The binder, a nanobody, covers a loop-rich surface of tRNA pseudouridine synthase A from Acidobacteriota, where exposed aromatic and methionine side chains lie among glutamines and arginines. All structures and outcomes are computed, and none has been measured in the laboratory.

Target sequence: MTRPYFLRCAYVGSGFSGFQIQTTLRSVQGELWRALRAFDPDAPMPQGTGRTDAGVHARAQGVLVQLARDWDPYRLLAAFNAHLERDVRIMKAQAAPEAFFPRAHAVAKRYVYRIQEGPAEDPFLRPFRWHVHGAAPLDRAAMARAASALVGLHDFSTFRHHECAASSTVKRVHAVRLEGEGPSLDLVFEGNRFLMHMVRIMAGTLVEVGKGRIPAGEMPAILAARDRRRAGITAPPHGLCLEEVWYQARWGVGEPSPWPEEEGLS

Starting nanobody: QVQLVESGGGLVQAGGSLRLSCAASGSISSIYYTGWYRQAPGKERELVAAIFVIDGSTYYADSVKGRFTISRDNAKNTVYLQMNSLKPEDTAVYYCAAELDNGYDEYWGQGTQVTVSS

Here is the predicted structure of the unmutated complex.
Amino acid sequence: MTRPYFLRCAYVGSGFSGFQIQTTLRSVQGELWRALRAFDPDAPMPQGTGRTDAGVHARAQGVLVQLARDWDPYRLLAAFNAHLERDVRIMKAQAAPEAFFPRAHAVAKRYVYRIQEGPAEDPFLRPFRWHVHGAAPLDRAAMARAASALVGLHDFSTFRHHECAASSTVKRVHAVRLEGEGPSLDLVFEGNRFLMHMVRIMAGTLVEVGKGRIPAGEMPAILAARDRRRAGITAPPHGLCLEEVWYQARWGVGEPSPWPEEEGLS
Amino acid sequence: QVQLVESGGGLVQAGGSLRLSCAASGSISSIYYTGWYRQAPGKERELVAAIFVIDGSTYYADSVKGRFTISRDNAKNTVYLQMNSLKPEDTAVYYCAAELDNGYDEYWGQGTQVTVSS
């Protein structure tokens, strides 16, 4: 009999080929499984909530593990972290209900895409911010106007990777907010689900709006076009971080969701 | 691309058994896990069972635990759902779904009807 635990996992994505196990490349899930097996040799593979691309960071990837015995959550956290390299850490652990399945029970996610403007890239910020080079500042008011068109329930085909084969391209984006002061700009995306590269493509497109290369008023037409070629570049992965995942309240895992559960999404 | 074909649905008396099959073809080496979902009329689709390719680990919803068994035949690229001790509340369309190892893409079968009469 196994005992389920829910983990909040943080990682610096630059050393990983993404979250999910690959056959030959270092992955976050692979490192979590190796660490787990150091103190629970027969443990099944840890289950994540969702993939992050190669180079993408996370503060709060939700991970379910199955253990052979009872653990005090603090001691479980300590045991995991004792076996992990410095670029991945368990930040919180709690008991989970037996029927909890992170991929099916997630209701919303927050991603933050981080940008630094100005003529020179700050070497202290470069691991976690995309340096948008230019003499003129991004037009943040135009970006905010364009971002408002992305909010709601839409077909997001324009903002997906061309190899994306998802069965539905209709998603709900709850919020797209601009935050930050001076040369620092954070793009906050909250939604129920995101397509392959979707947040990074939206971020790249908003930067093109900020540069004046795409008029802010064009965003509704770009969205309606359902054509990836109408969007901007795919922003680099190092600017992106998975900041939070929310789950159905009945499972008692993670933080309370600020967003309602979506009907008919299962 | 991956194609999934379900079979084995039908009409059965309460307490009976059915075995569903999900045959996969195409780019099957990229499958991360295969799951069985069900949707009863007027209800949301729910995950019933899943099996992961890498380690063969399994998941079951509470409502079917101890009655249903998911398994995989690697030689035939087929995932089975053995359903025992069936109840009228198990009546639903059952869908096979496979999620790819890229974590974004999933494929669905057409669905197969299971009806459990009292």

Numbering is sequential along each chain and follows no antibody scheme. Each variant is compared with the parent sequence, the best design up to that point.

## Variant 1: positions 54, 102 and 105

The changes are isoleucine 54 to leucine in CDR2, and asparagine 102 to leucine and aspartate 105 to serine in CDR3. Binder Ile54 contacts target Ile21 and Trp33, Asn102 rests on Met196, and Asp105 lies against Cys164 and Ala165, hydrogen bonding to the backbone of Ala165 and Ala166.

Predicted binding is greatly improved, and this variant becomes the parent sequence. Leu54 touches target Ile21 and Met45, while Ser105 meets Ala165 and Ala166 without the former hydrogen bonds. Leu102 lies along target Gly48, Thr49, Gly50 and Arg103, and its backbone bonds to Gln20 and Arg51. Binder Asp101 and Glu106 gain salt bridges to target Arg51 and Arg103, respectively. A better-seated CDR3 probably explains the gain, although no single change can be credited.

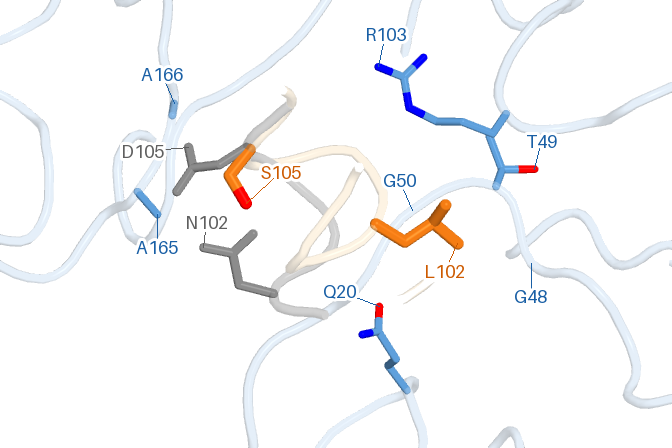
Asparagine 102 to leucine and aspartate 105 to serine near target Gln20, Gly48 to Gly50, Arg103, Ala165 and Ala166, with the old binder laid onto the new pose (old side chains gray, new orange, target blue). The close-ups each come from a single predicted structure, whose polar contacts are dashed; some don't hold up in repeat predictions, and the text doesn't count them.

## Variant 2: position 59

This variant changes tyrosine 59 to isoleucine in CDR2. The tyrosine contacts target Ala99 and Phe101 and hydrogen bonds to the Ala99 backbone.

The variant comes out ahead in the prediction and is carried forward. Ile59 stays against target Phe101, while binder Tyr32 gains a hydrogen bond to Gln47 and binder Phe52 loses touch with Met45. The lost bond to Ala99 appears dispensable, and a compact nonpolar side chain may fit better beside the phenyl ring.

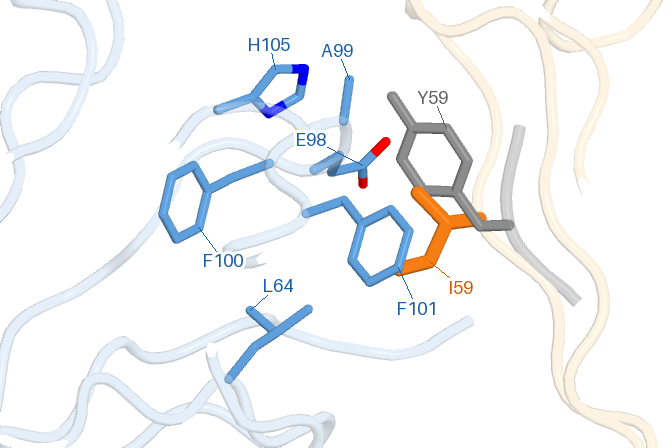
Tyrosine 59 to isoleucine beside target Glu98, Ala99, Phe100 and Phe101.

## Variant 3: positions 28, 101 and 105

Here the changes are isoleucine 28 to threonine in CDR1, and aspartate 101 to asparagine and serine 105 to aspartate in CDR3. Binder Ile28 has no persistent target contact, Asp101 forms a salt bridge with target Arg51, and Ser105 touches Ala165.

The combination ranks better and becomes the parent sequence. Thr28 also makes no lasting contact, Asn101 lies against target Arg51 and Met196, and Asp105 touches Ala166. Binder Leu54 now reaches target Trp33. The added packing may offset the lost salt bridge, but the contributions cannot be separated.

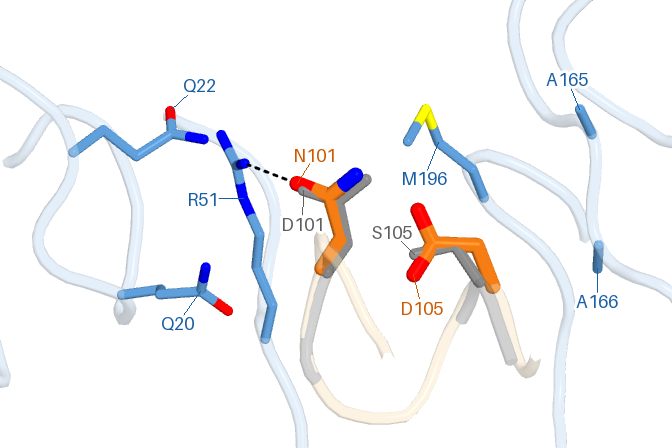
Aspartate 101 to asparagine and serine 105 to aspartate near target Arg51, Ala165, Ala166 and Met196.

## Variant 4: position 106

The single change is glutamate 106 to tryptophan in CDR3. The glutamate forms salt bridges with target Arg103 and Arg193, and its backbone bonds to Ser167.

The change is predicted to be severely damaging and is discarded. No reliable pose emerges, so new contacts cannot be assigned. A bulky, neutral indole cannot balance the arginines' charge and may also crowd them.

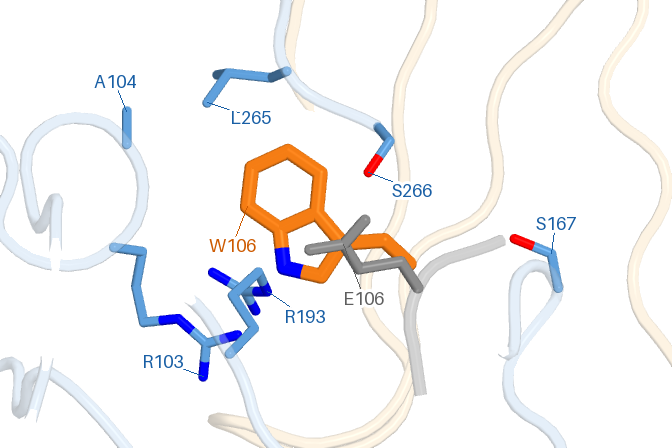
Glutamate 106 to tryptophan near target Arg103, Ser167 and Arg193.

## Variant 5: positions 52, 54 and 102

This variant combines phenylalanine 52 to tyrosine, leucine 54 to serine and leucine 102 to glutamate. Binder Phe52 contacts target Gln47 and Phe101, Leu54 covers Ile21, Trp33 and Met45, and Leu102 lies along Gly48 to Gly50 and Arg103.

It ranks far worse, with an uncertain placement on the target, and the parent sequence stands. Each change adds polarity at a packed position, so lost hydrophobic contact and the cost of burying polar groups are plausible causes.

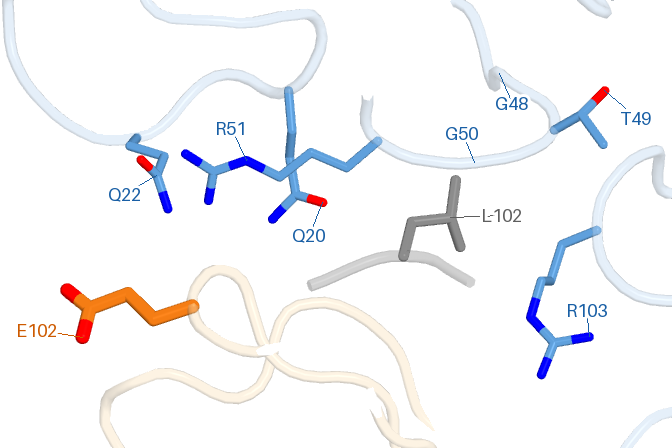
Leucine 102 to glutamate, laid onto the parent's pose, near target Gln20, Gly48 to Gly50, Arg51 and Arg103.

## Variant 6: position 32

The change is tyrosine 32 to phenylalanine in CDR1. The tyrosine sits against target Gln20, Gln29 and Met45 and hydrogen bonds to Gln29 and Gln47.

Predicted binding is sharply reduced, no dependable complex forms, and Tyr32 is retained. Because only the hydroxyl is removed, its bonds to the glutamines are likely to be important. The ring alone appears insufficient.

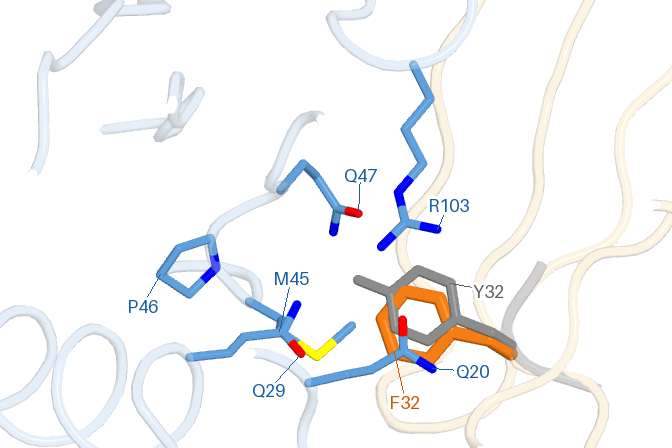
Tyrosine 32 to phenylalanine among target Gln20, Gln29, Met45 and Gln47.

## Variant 7: positions 32, 55 and 57

The changes are tyrosine 32 to isoleucine and, in CDR2, aspartate 55 to proline and serine 57 to asparagine. Binder Tyr32 bonds to target Gln29 and Gln47, Asp55 touches Trp33 and bonds to the Met45 backbone, and Ser57 contacts Pro44.

The variant falls far behind in the prediction and is dropped, its binding mode unresolved. Losing the Tyr32 hydroxyl could suffice, as in variant 6, and proline may additionally distort CDR2.

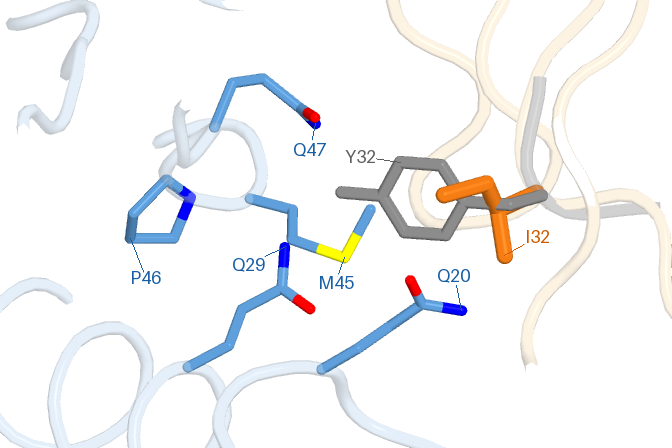
Tyrosine 32 to isoleucine, laid onto the parent's pose, near target Gln20, Gln29, Met45 and Gln47.

## Variant 8: positions 33, 102 and 103

Tyrosine 33 to leucine in CDR1 accompanies leucine 102 to glutamate and glycine 103 to tryptophan in CDR3. Binder Tyr33 rests on target Phe101, Leu102 follows the Gly48 to Gly50 loop, and Gly103 only grazes target Gly50, Arg103 and Phe194.

These changes are predicted to weaken binding greatly and are not kept. The model cannot place the binder with confidence. Tryptophan may not fit where glycine approaches the target, although the new charge or lost aromatic ring could also be responsible.

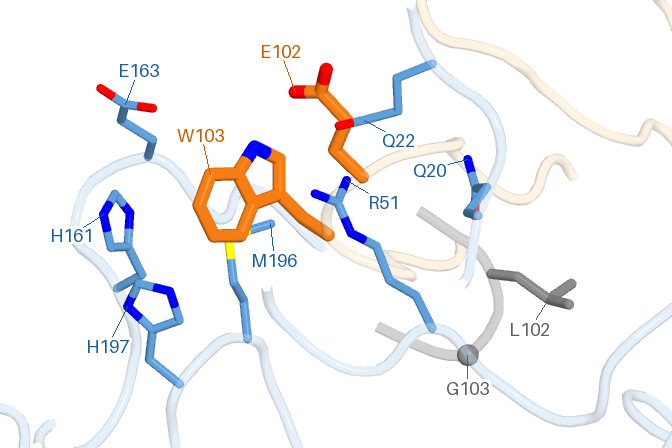
Leucine 102 to glutamate and glycine 103 to tryptophan, laid onto the parent's pose, near target Gln20, Arg51, Glu163 and Met196.

## Variant 9: positions 32, 33 and 59

This variant carries tyrosine 32 to asparagine, tyrosine 33 to valine and isoleucine 59 to methionine. Binder Tyr32 bonds to target Gln29 and Gln47, Tyr33 contacts Phe101, and Ile59 now touches both Ala99 and Phe101.

It ranks well below the parent sequence, without a credible pose, and is set aside. Asparagine can form hydrogen bonds but is probably too short to replace those of Tyr32. The effects at positions 33 and 59 remain unresolved.

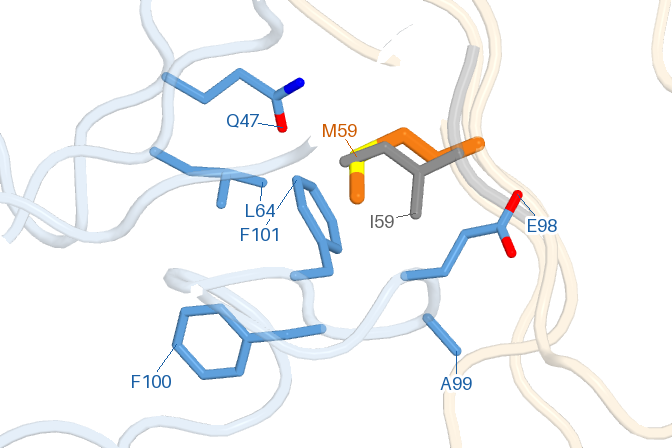
Isoleucine 59 to methionine near target Gln47, Ala99 and Phe101.

## Variant 10: positions 52, 102 and 104

The changes are phenylalanine 52 to serine, leucine 102 to aspartate and tyrosine 104 to serine. Binder Phe52 meets target Gln47 and Phe101, and Leu102 lines Gly48 to Gly50. Tyr104, in CDR3, contacts target Arg51, Leu195 and Met196 and hydrogen bonds to Asp53 and the Arg51 backbone.

Predicted binding drops steeply, leaving no well-defined complex, and the parent sequence remains. Small polar residues probably leave gaps where the larger side chains packed.

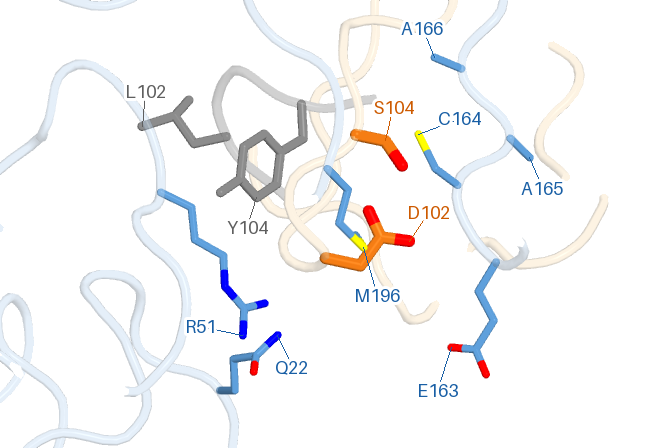
Leucine 102 to aspartate and tyrosine 104 to serine, laid onto the parent's pose, near target Gln22, Arg51, Cys164 and Met196.

## Variant 11: positions 54, 102 and 106

Here leucine 54 to isoleucine joins leucine 102 to aspartate and glutamate 106 to aspartate. Binder Leu54 covers target Ile21, Trp33 and Met45, Leu102 contacts Gly48 to Gly50 and Arg103, and Glu106 pairs with Arg103 and Arg193.

The variant comes out far behind in the prediction and is not adopted. Its pose is unreliable. Ile54 was compatible with the starting interface, so the CDR3 changes are likelier causes: Asp102 puts charge into a packed site, and Asp106 may be too short to bridge the arginines.

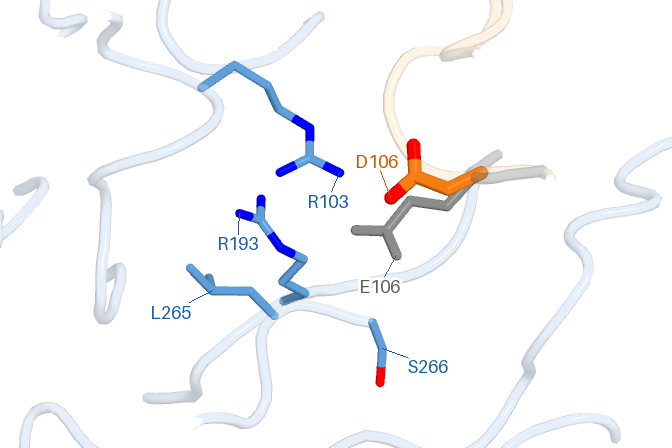
Glutamate 106 to aspartate, laid onto the parent's pose, near target Arg103 and Arg193.

## Variant 12: positions 32, 33 and 57

This variant combines tyrosine 32 to serine, tyrosine 33 to proline and serine 57 to leucine. Binder Tyr32 bonds to target Gln29 and Gln47, Tyr33 lies on Phe101, and Ser57 touches Pro44.

The combination is predicted to be highly damaging, yields no trustworthy pose and is discarded. Serine offers a hydroxyl but presumably lacks tyrosine's reach, and proline may reshape CDR1.

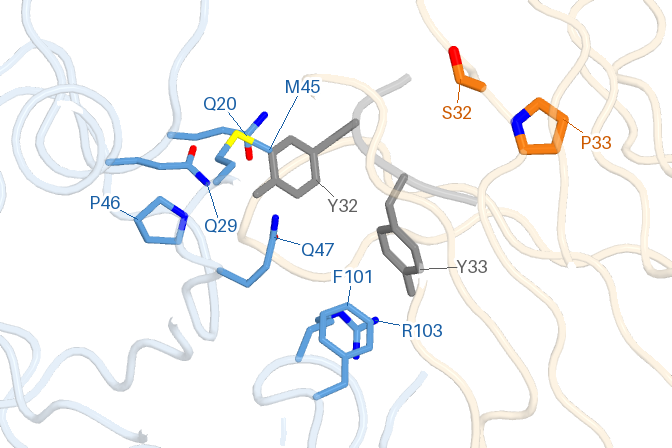
Tyrosine 32 to serine and tyrosine 33 to proline, laid onto the parent's pose, near target Gln29, Met45, Gln47 and Phe101.

## Variant 13: position 99

The only change is glutamate 99 to tyrosine in CDR3. The glutamate lies against target Arg103 and forms a salt bridge with it.

The variant ranks much worse, its docking is uncertain, and Glu99 stays. Tyrosine can stack on arginine, but here that apparently cannot replace charge pairing, or the ring does not fit.

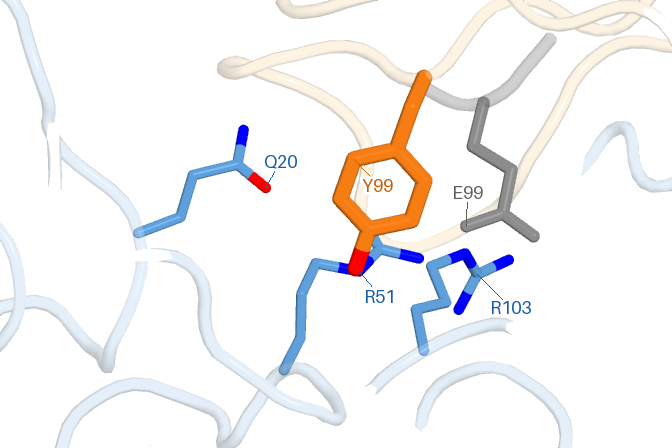
Glutamate 99 to tyrosine near target Gln20, Arg51 and Arg103.

## Variant 14: positions 102, 103 and 104

The changes are leucine 102 to isoleucine, glycine 103 to alanine and tyrosine 104 to phenylalanine. Binder Leu102 follows target Gly48 to Gly50, Gly103 brushes Gly50, Arg103 and Phe194, and Tyr104 bonds to Asp53 and the Arg51 backbone.

Predicted binding is greatly reduced, no convincing pose is found, and the changes are dropped. Although each is conservative, together they move a side-chain branch, restrict the backbone and remove a bonding hydroxyl. This suggests that the CDR3 tip fits precisely, without showing which feature matters most.

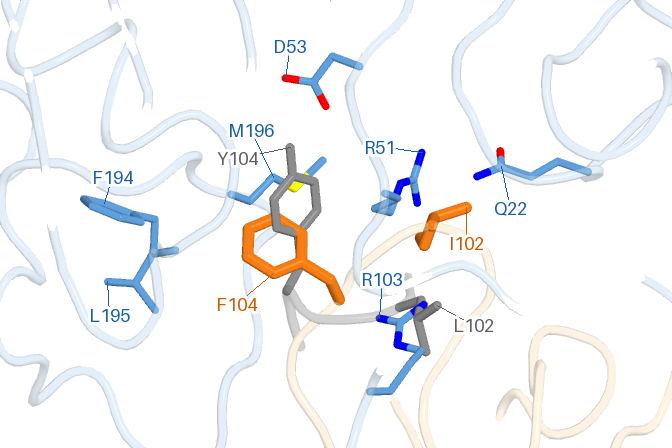
Tyrosine 104 to phenylalanine and leucine 102 to isoleucine near target Arg51, Asp53, Arg103, Leu195 and Met196.

## Final design and target preferences

Variant 3 is the best design overall, ranking far above the start with a confidently predicted interface. It differs from the start by Thr28, Leu54, Ile59, Asn101 and Leu102.

Final sequence: QVQLVESGGGLVQAGGSLRLSCAASGSTSSIYYTGWYRQAPGKERELVAAIFVLDGSTIYADSVKGRFTISRDNAKNTVYLQMNSLKPEDTAVYYCAAELNLGYDEYWGQGTQVTVSS

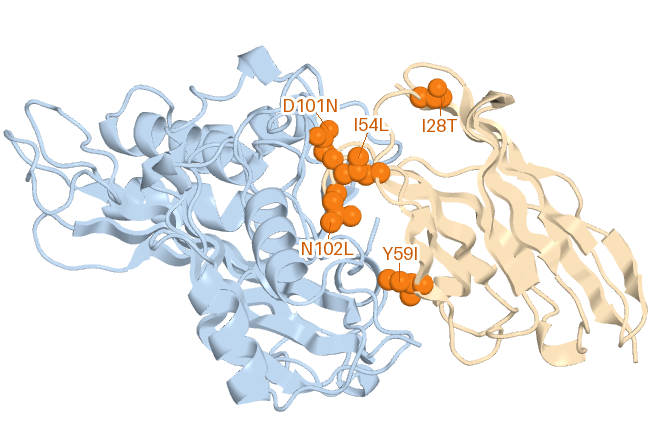
The whole final complex, with the target pale blue, the binder pale orange and side chains that differ from the start as orange spheres.

The clearest preferences in the predictions come from single changes. They favor binder Tyr32, whose hydroxyl can reach target Gln29 and Gln47; glutamates at binder positions 99 and 106, facing target Arg103 and, for Glu106, Arg193; and isoleucine over tyrosine at position 59, beside target Phe101.

With less certainty, because these positions changed only in combination, the predictions favor Leu102 along the target's Gly48 to Gly50 loop, followed by a compact Gly103 and by Tyr104 bonded to target Asp53. They also favor aromatic binder residues at 33 and 52 against target Phe101, and an aliphatic residue at 54 against Ile21, Trp33 and Met45. They disfavor removing the tyrosine hydroxyls at 32 and 104, replacing either glutamate with an aromatic residue, and placing acidic or small polar side chains at the hydrophobic contacts.